# A nanobody against a grapevine cystatin

The starting design is a 124-residue nanobody that lies across the strands of its target, a cystatin domain-containing protein from Vitis vinifera. Every structure and binding outcome here is computed, not measured.

Target sequence: MAHTQAIRWTKVQDVEEKHIQELGEYAVEEQNKKENWNLEFEKVSMGWFQHLAGNIYKLHIKADLAGTSGDYEAIVWKKHNQCNELMSFQEL

Starting nanobody: QVQLVESGGGLVQAGGSLRLSCAASERIFGNYIVGWFRQAPGKEREFVAAISWSSGTTDYADSVKGRFTISRDNNKNTISLQMNSLKPEDTAVYYCAALGLRPGTSGQIQPVHWGQGTQVTVSS

The two are predicted to dock like this:
């Protein structure tokens, strides 16, 4: 029977882990490349993930634009082959 | 609301091929990962293959890599799974699924839309 299921995000326990910070760096770099932005990555401040199709991360990122720190949200798909795809990026 | 309908399942001998299709009731907009999952009797549902609706990039479970190919047709609002070199262990109910990735929502619930499933049986 066809249906819609609600999948809850799981909070990342330690956002300071290297692989989490690297995902945040990837997201900023990819956003800059795609949209010709000039953000400077500072850190991932919070994160969530889900495992349904590989690992999908929702990250709250602090990044600097021309001397002003801002808050952003990125959704990153970390595939089984370790390739990443930036699914969305927006200012909070 | 997106509704998904699978077709193309059936009985095939080992080494054979099948092509599954999944039609969405509405045009898919926004950030979706769409894909195929399968569940054999007495086992947990497992990931098979997925495609990013917007970019067309793909991902596969190791057990099907090189044998299965996922594709999308944005104009027909469908995804397909070409399954080659089928093995008895590929026997399962195959489900189409669409994972909506809603930006701007913090720490909340994301919807997953599931089809009804289509049976694939691979005889030895």
């Amino acid at each position: 029977m066809a249906h819609t299921q609600a999948i809850r995000w799981t909070k990342v326990q330690d956002v300071e882990e290297k692989h989490i910070q690297e995902l945040g760096e990837y997201a900023v770099e990819e956003q800059n490349k795609k949209e010709n932005w000039n953000l400077e990555f500072e850190k991932v401040s919070m994160g969530w993930f889900q495992h349904l199709a590989g690992n999908i991360y929702k990250l709250h990122i602090k990044a600097d634009l021309a001397g002003t720190s801002g808050d952003y949200e990125a959704i990153v798909w970390k595939k089984h082959n370790q390739c990443n795809e930036l699914m969305s990026f927006q200012e909070l | 609301q997106v509704q998904l309908v699978e077709s193309g399942g059936g009985l095939v001998q080992a080494g054979g091929s099948l092509r599954l299709s999944c039609a969405a009731s509405e045009r898919i907009f926004g950030n979706y990962i769409v894909g195929w999952f399968r569940q054999a009797p007495g086992k947990e549902r497992e990931f098979v293959a997925a495609i990013s609706w917007s970019s067309g990039t793909t991902d596969y479970a190791d057990s099907v890599k090189g044998r299965f190919t996922i594709s999308r047709d944005n104009n027909k609002n469908t995804i397909s799974l070409q399954m080659n070199s089928l093995k008895p262990e590929d026997t399962a109910v195959y489900y189409c699924a669409a994972l909506g990735l809603r930006p701007g929502t913090s720490g909340q619930i994301q919807p997953v839309h599931w089809g009804q499933g289509t049976q694939v049986t691979v005889s030895s």

Numbering is sequential along each chain, with no antibody scheme. The binder's Gln108, Gln110, Val112 and Trp114 pair backbone to backbone with the target's N-terminal stretch. CDR2 meets target Trp77, Lys79, His80 and Glu85, while binder Ile33 and Leu101 cover a hydrophobic patch around target Ile56 and Met87. Each trial mutates the best design so far, called the template.

## Trial 1: aspartate 59 to glutamine, threonine 105 to glutamate

Asp59 rests against target Trp77, Lys79 and His80, hydrogen-bonding to the histidine's side chain and backbone. Thr105 grazes target Lys58 and Glu73. The predicted binding outlook is strongly negative. Gln59 loses His80, a likely cause, though Glu105 may contribute.

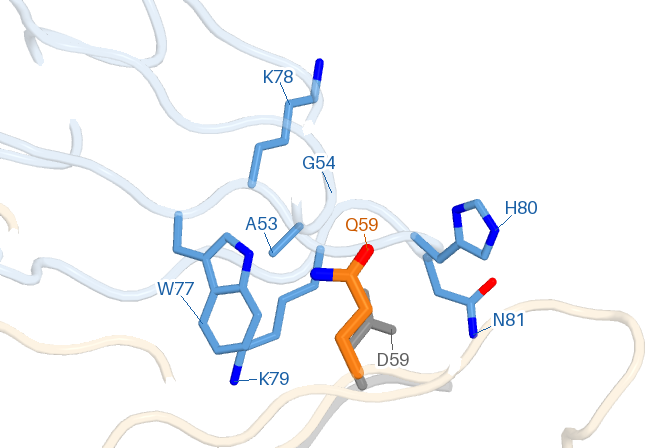
Aspartate 59 (gray) to glutamine (orange), with target residues in blue, including Trp77, Lys79 and His80. Here and below, any dashes link polar atoms that lie close in one sampled model; the text follows the consensus of the predictions, so the two can differ.

## Trial 2: aspartate 59 to glutamate

The partner of target His80 now changes alone. Predicted binding is worse than the template's. Glu59 keeps the bond to the histidine's backbone but not its side chain, suggesting that charge is insufficient without the right length.

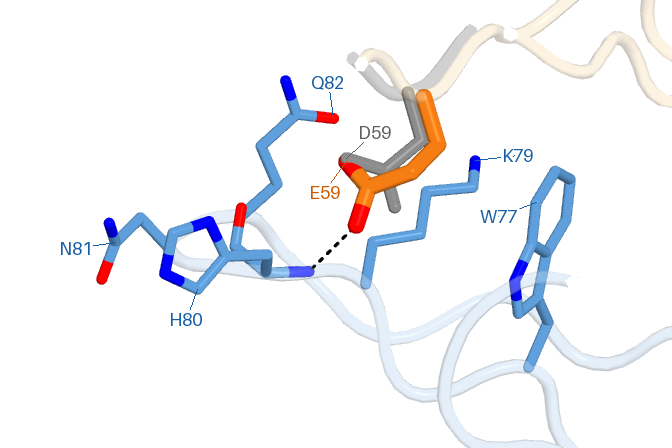
Aspartate 59 to glutamate, beside target Trp77, Lys79 and His80.

## Trial 3: serine 106 to lysine

Ser106 makes no lasting target contact. The model suggests that affinity stays about where it was. Lysine finds no partner either, which probably explains the indifference.

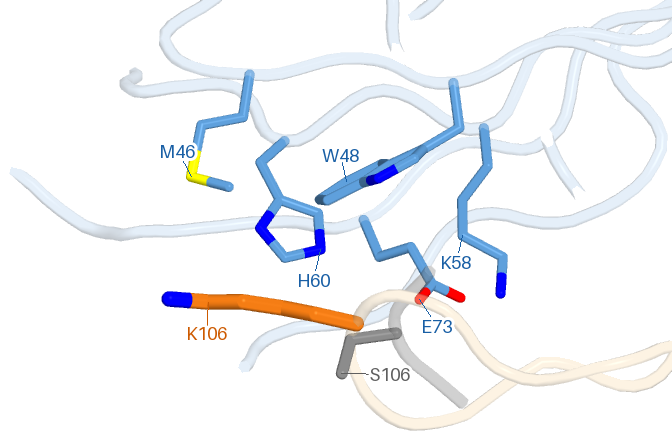
Serine 106 to lysine, with target Trp48, Lys58 and Glu73.

## Trial 4: glutamine 110 to isoleucine

Gln110 pairs with the backbone of target Ile7 and leans on Trp9. With isoleucine, the binder's modelled hold tightens. Ile110 keeps both contacts and adds target Gln50 and Leu52, plausibly because a branched hydrocarbon suits this largely nonpolar spot. Binder Gly107 also gains backbone hydrogen bonds to target Trp9 and Lys58. This becomes the template.

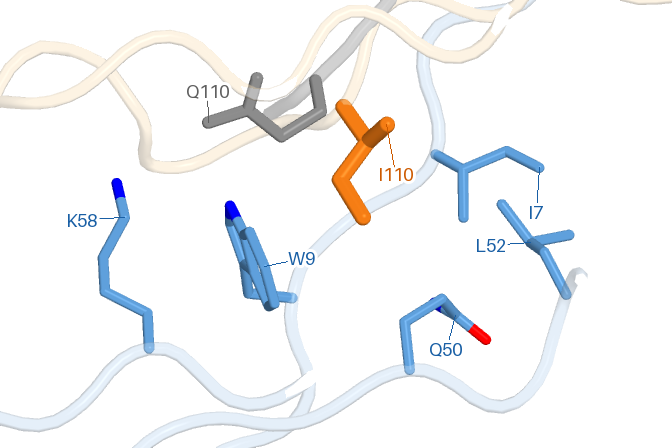
Glutamine 110 to isoleucine, among target Ile7, Trp9, Gln50 and Leu52.

## Trial 5: serine 52 to alanine, isoleucine 110 to tyrosine

In this template, Ser52 only skims target Trp77, Glu85 and Met87, while Ile110 meets target Trp9, Gln50 and Leu52. Versus the template, the variant is predicted to be the weaker binder. Ala52 settles against target Trp77 and Met87, but Tyr110 loses target Leu52. The ring may fit poorly, although neither mutation is tested alone.

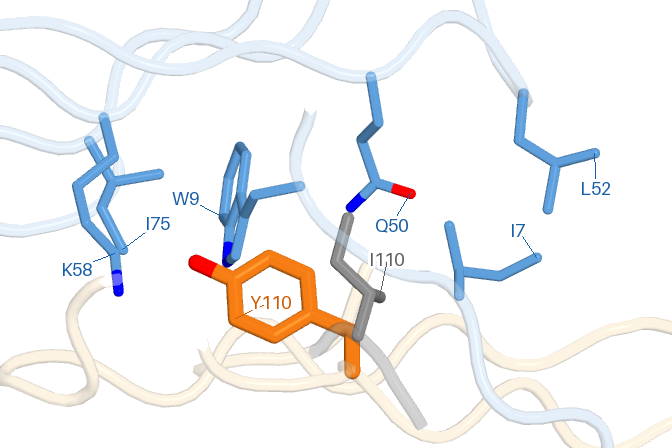
Isoleucine 110 to tyrosine, with target Trp9, Gln50 and Leu52.

## Trial 6: isoleucine 33 to methionine, leucine 101 to valine

Ile33 covers target Ile56, Trp77 and Met87; Leu101 covers target Ile56 and Ile75. The computed outlook is strongly negative. Met33 retains its partners, whereas Val101 reaches only Ile75. Valine may be too short, and methionine's flexibility could add a cost.

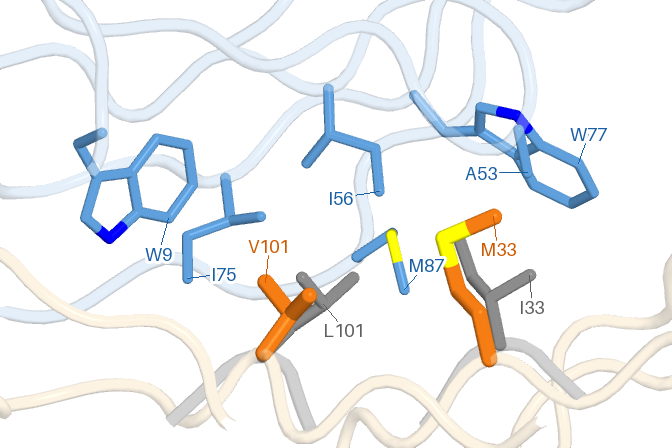
Isoleucine 33 to methionine and leucine 101 to valine, with target Ile56, Ile75, Trp77 and Met87.

## Trial 7: leucine 99 to isoleucine, arginine 102 to proline

Leu99 sits against target Leu52, and Arg102 brushes target Lys58 and Ile75. Predicted binding is better than the template's. Ile99 keeps Leu52 and Pro102 only brushes Ile75, so their contacts explain little. Proline might stiffen CDR3 or relieve repulsion from Lys58, but the credit cannot be divided. Both mutations enter the template.

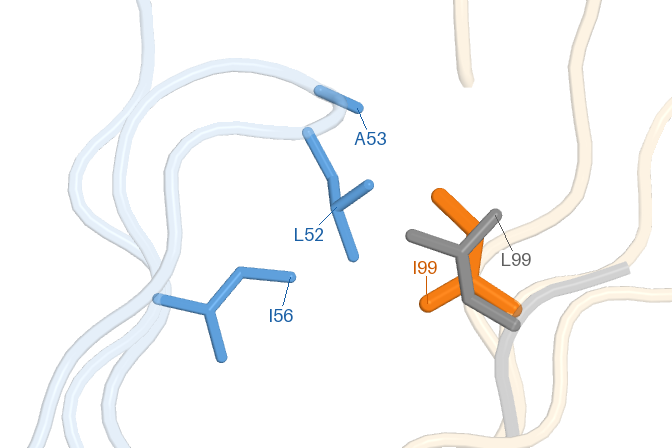
Leucine 99 to isoleucine, near target Leu52, Ala53 and Ile56.

## Trial 8: glycine 107 to serine, glutamine 108 to proline

Gly107's backbone bonds to target Trp9 and Lys58, which Gln108 only grazes. The model leaves affinity roughly where it was. Ser107 loses the Trp9 bond while Pro108 makes one, perhaps an even trade.

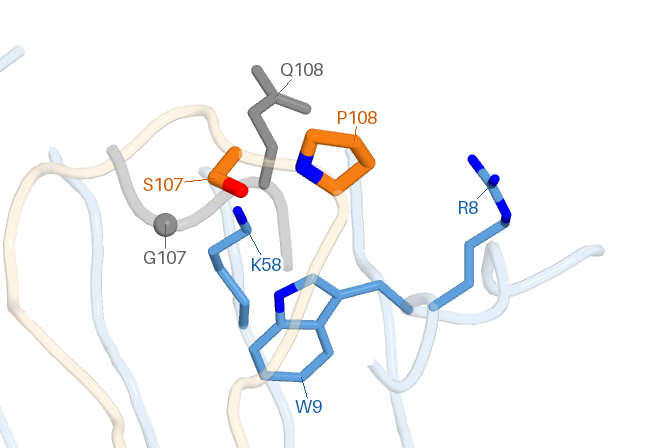
Glycine 107 to serine and glutamine 108 to proline, beside target Arg8, Trp9 and Lys58.

## Trial 9: threonine 58 to proline

Thr58 has only glancing contact with target Lys79 and Asn81. With proline, the predicted hold is essentially unchanged. Pro58 is equally peripheral, which may be why it is tolerated.

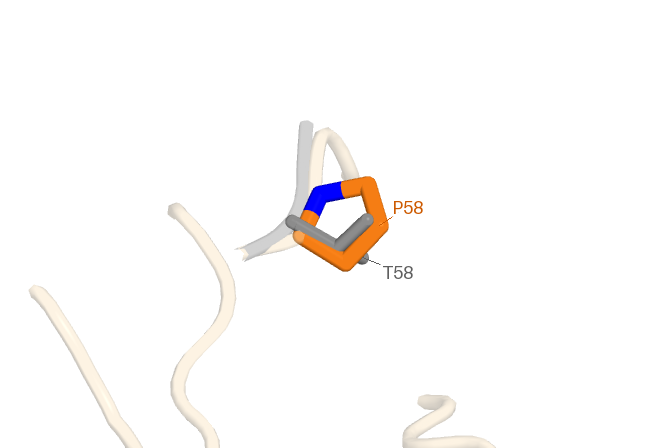
Threonine 58 to proline, with no target residue near enough to draw.

## Trial 10: threonine 58 to tryptophan

The same threonine, at the fringe of target Lys79 and Asn81, becomes a large aromatic. Versus the template, this is expected to be a much weaker binder. Trp58 reaches target Gln82 and new hydrogen bonds form elsewhere, but binder Asp59 loses target Trp77, and binder Leu101 loses target Trp9 and Ile56. The bulk seems to disturb the central packing.

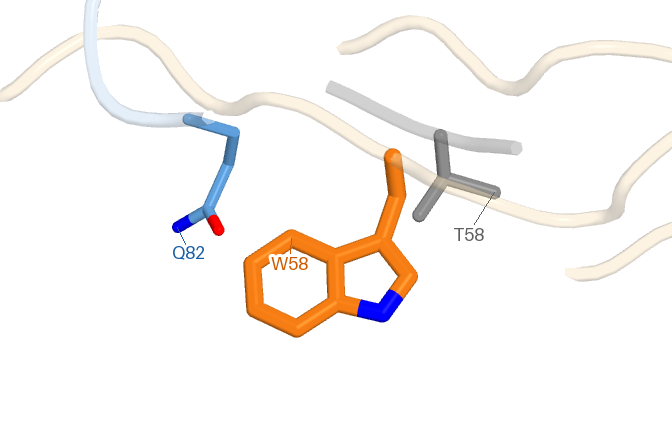
Threonine 58 to tryptophan, beside target Gln82.

## Trial 11: aspartate 59 to proline, glycine 107 to tryptophan

Asp59 now hydrogen-bonds to target His80 and Asn81, and Gly107 to target Trp9 and Lys58. The modelled outlook is strongly negative. Trp107 preserves its backbone bonds, while Pro59 keeps the packing but no hydrogen bonds. That loss is the likelier cause, given trial 2.

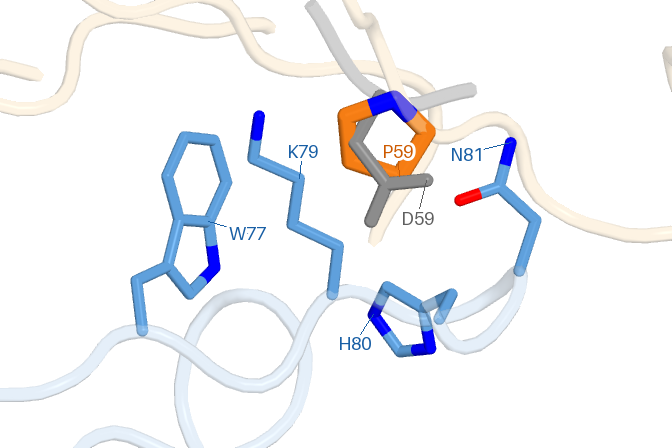
Aspartate 59 to proline, with target Trp77, Lys79, His80 and Asn81.

## Trial 12: asparagine 31 to tryptophan

Asn31 lies against target Met87 and bonds to its backbone. Predicted binding is on par with the template's. Trp31 hardly reaches Met87, so that bond appears dispensable, or is offset by binder Gln108 pairing again with target Trp9.

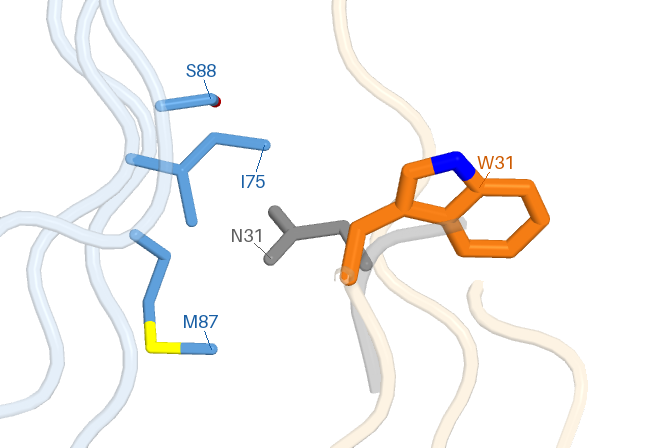
Asparagine 31 to tryptophan, near target Ile75, Met87 and Ser88.

## Trial 13: serine 55 to alanine, leucine 101 to glycine

Ser55 bonds to target Glu85, and Leu101 spans target Trp9, Ile56, Ile75 and Met87. The model suggests lower affinity than before. Alanine lacks the bonding hydroxyl and glycine gives up the packing; either loss could be responsible.

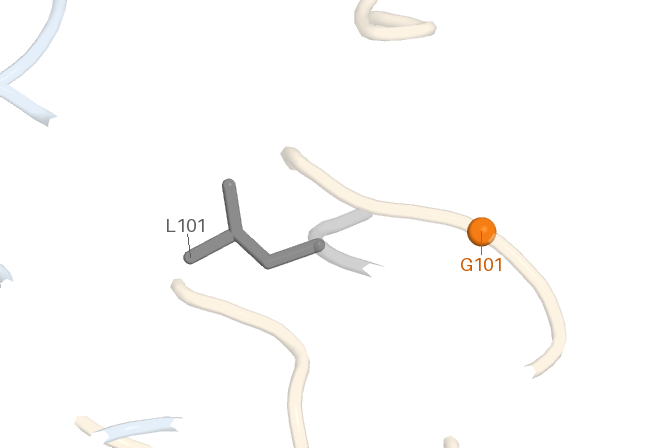
Leucine 101 to glycine, with the old binder laid onto the new pose and no target residue near enough to draw.

## Trial 14: threonine 57 to serine

Thr57 hydrogen-bonds to target Lys79 and Glu85. With serine, the computed hold is about the same. Both bonds survive, suggesting that the hydroxyl matters more than the methyl.

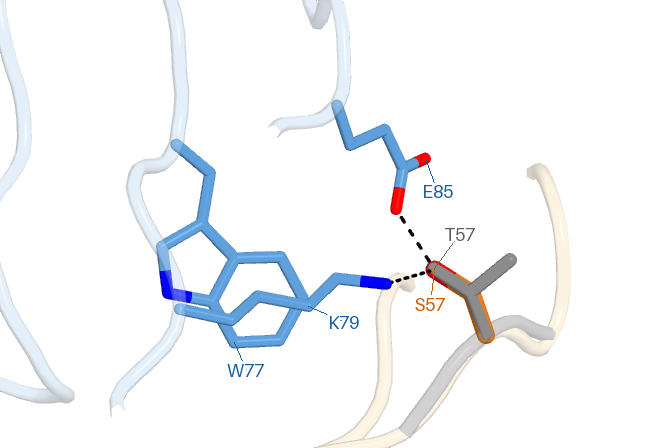
Threonine 57 to serine, beside target Trp77, Lys79 and Glu85.

## Trial 15: threonine 105 to proline, isoleucine 109 to valine

Thr105 has no stable partner, and Ile109 rests on target Ala6. Versus the template, the variant is predicted to bind about equally well. Pro105 stays free, and valine is apparently large enough to cover Ala6.

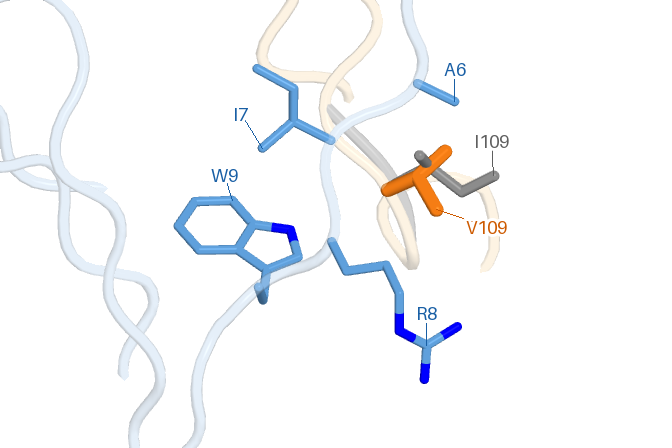
Isoleucine 109 to valine, along target Ala6 through Trp9.

## Trial 16: asparagine 31 to tyrosine, glutamine 108 to proline

Asn31 holds target Met87, while Gln108 skims target Trp9 and Lys58. The predicted outlook is negative. Tyr31 shifts to target Ser88, Pro108 meets target Arg8 and Trp9, and binder Leu101 loses Met87. Earlier trials tolerate both Pro108 and similar losses at Met87, so the cause is unclear.

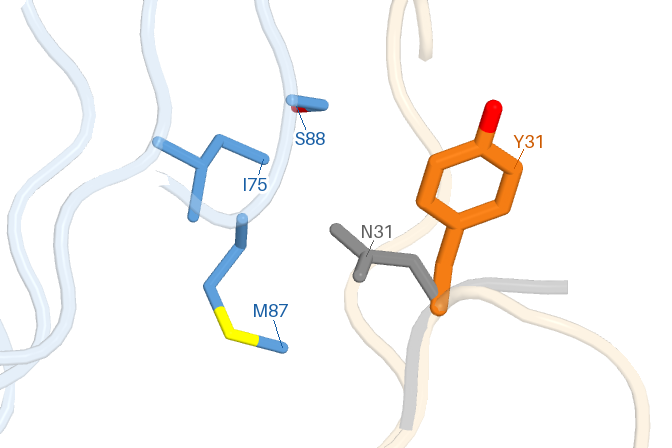
Asparagine 31 to tyrosine, near target Ile75, Met87 and Ser88.

## Trial 17: leucine 101 to methionine, valine 112 to serine

Leu101 spans the hydrophobic patch; Val112 pairs with target Gln5 and touches Ile7. Predicted binding is far worse than the template's. Met101 loses target Trp9 and Met87, while Ser112 keeps its contacts and adds a bond to Gln5's backbone. Poorer nonpolar burial at either position may outweigh that bond.

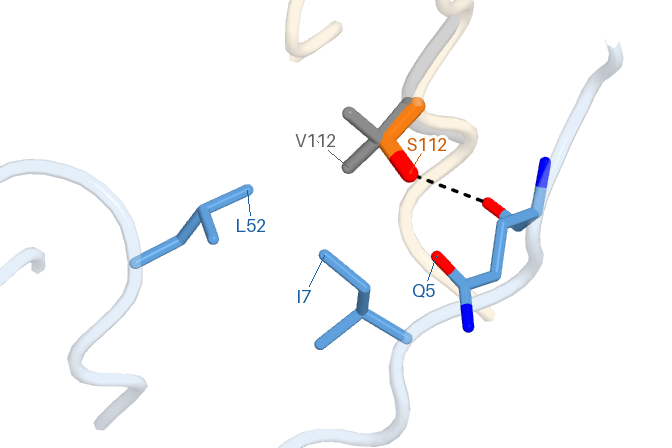
Valine 112 to serine, with target Gln5, Ile7 and Leu52.

## Trial 18: tyrosine 32 to methionine, isoleucine 33 to proline

Tyr32 grazes target Met87, and Ile33 covers target Ile56, Trp77 and Met87. The model suggests much lower affinity. Pro33 keeps those partners and Met32 gains target Ile56 and Ile75, so their contacts do not explain the drop. Proline may strain the backbone.

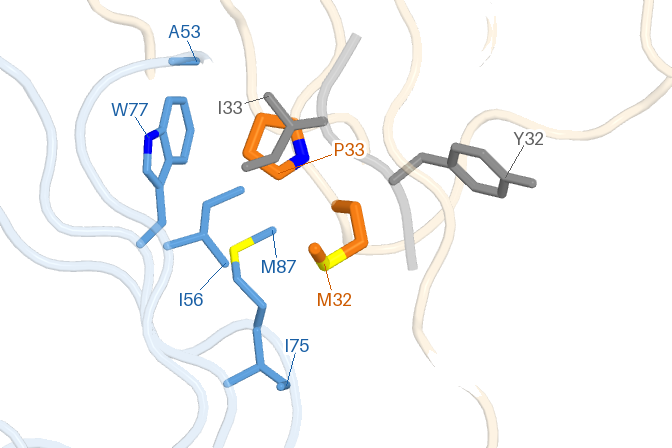
Tyrosine 32 to methionine and isoleucine 33 to proline, with target Ile56, Ile75, Trp77 and Met87.

## Trial 19: glutamine 108 to valine

Gln108 lightly touches target Trp9 and Lys58. With valine, the modelled hold is effectively unchanged. Val108 merely brushes these and target Arg8, so the side chain probably contributes little.

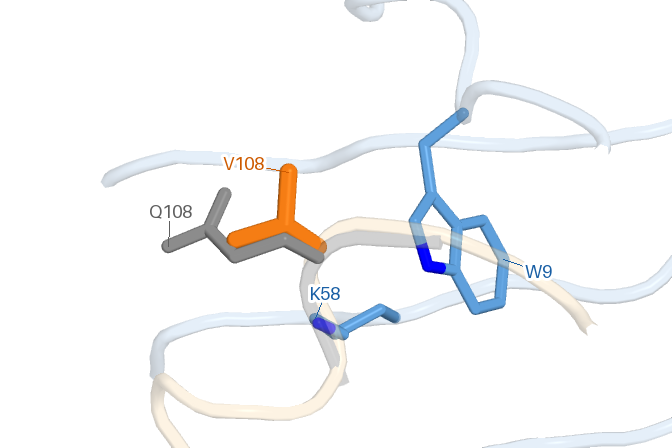
Glutamine 108 to valine, near target Trp9 and Lys58.

## The best design and what the target wants

The best design comes from trial 7 and carries leucine 99 to isoleucine, arginine 102 to proline and glutamine 110 to isoleucine. It is predicted to bind far better than the start, with a confidently modelled interface.

Final sequence: QVQLVESGGGLVQAGGSLRLSCAASERIFGNYIVGWFRQAPGKEREFVAAISWSSGTTDYADSVKGRFTISRDNNKNTISLQMNSLKPEDTAVYYCAAIGLPPGTSGQIIPVHWGQGTQVTVSS

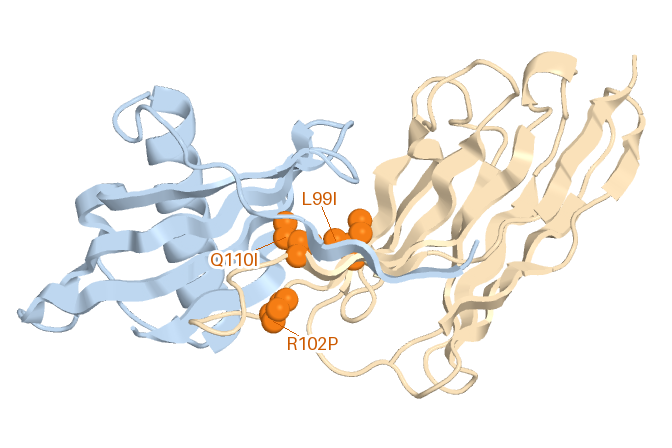
The final complex, with the target pale blue, the binder pale orange and the mutated side chains as orange spheres.

The predictions favor aliphatic side chains on the target's nonpolar face: binder Ile110 against target Trp9 and Leu52, and binder Ile33 and Leu101 around target Ile56 and Met87. Support for the latter two, as for Ile99 with Pro102, comes only from paired mutations. At the polar edge, they favor a short aspartate at binder position 59 for target His80, and the best design keeps small hydroxyl residues at 52, 55 and 57 for target Glu85. Binder positions 110, 112 and 114 supply backbone pairing with the target's N-terminal strand.

Binder positions 105 to 109 tolerate several substitutions without predicted gain. The predictions argue against replacing Asp59 or placing tryptophan at 58 and, less certainly, against changing Ile33 or Leu101, putting tyrosine at 110 or making 112 polar.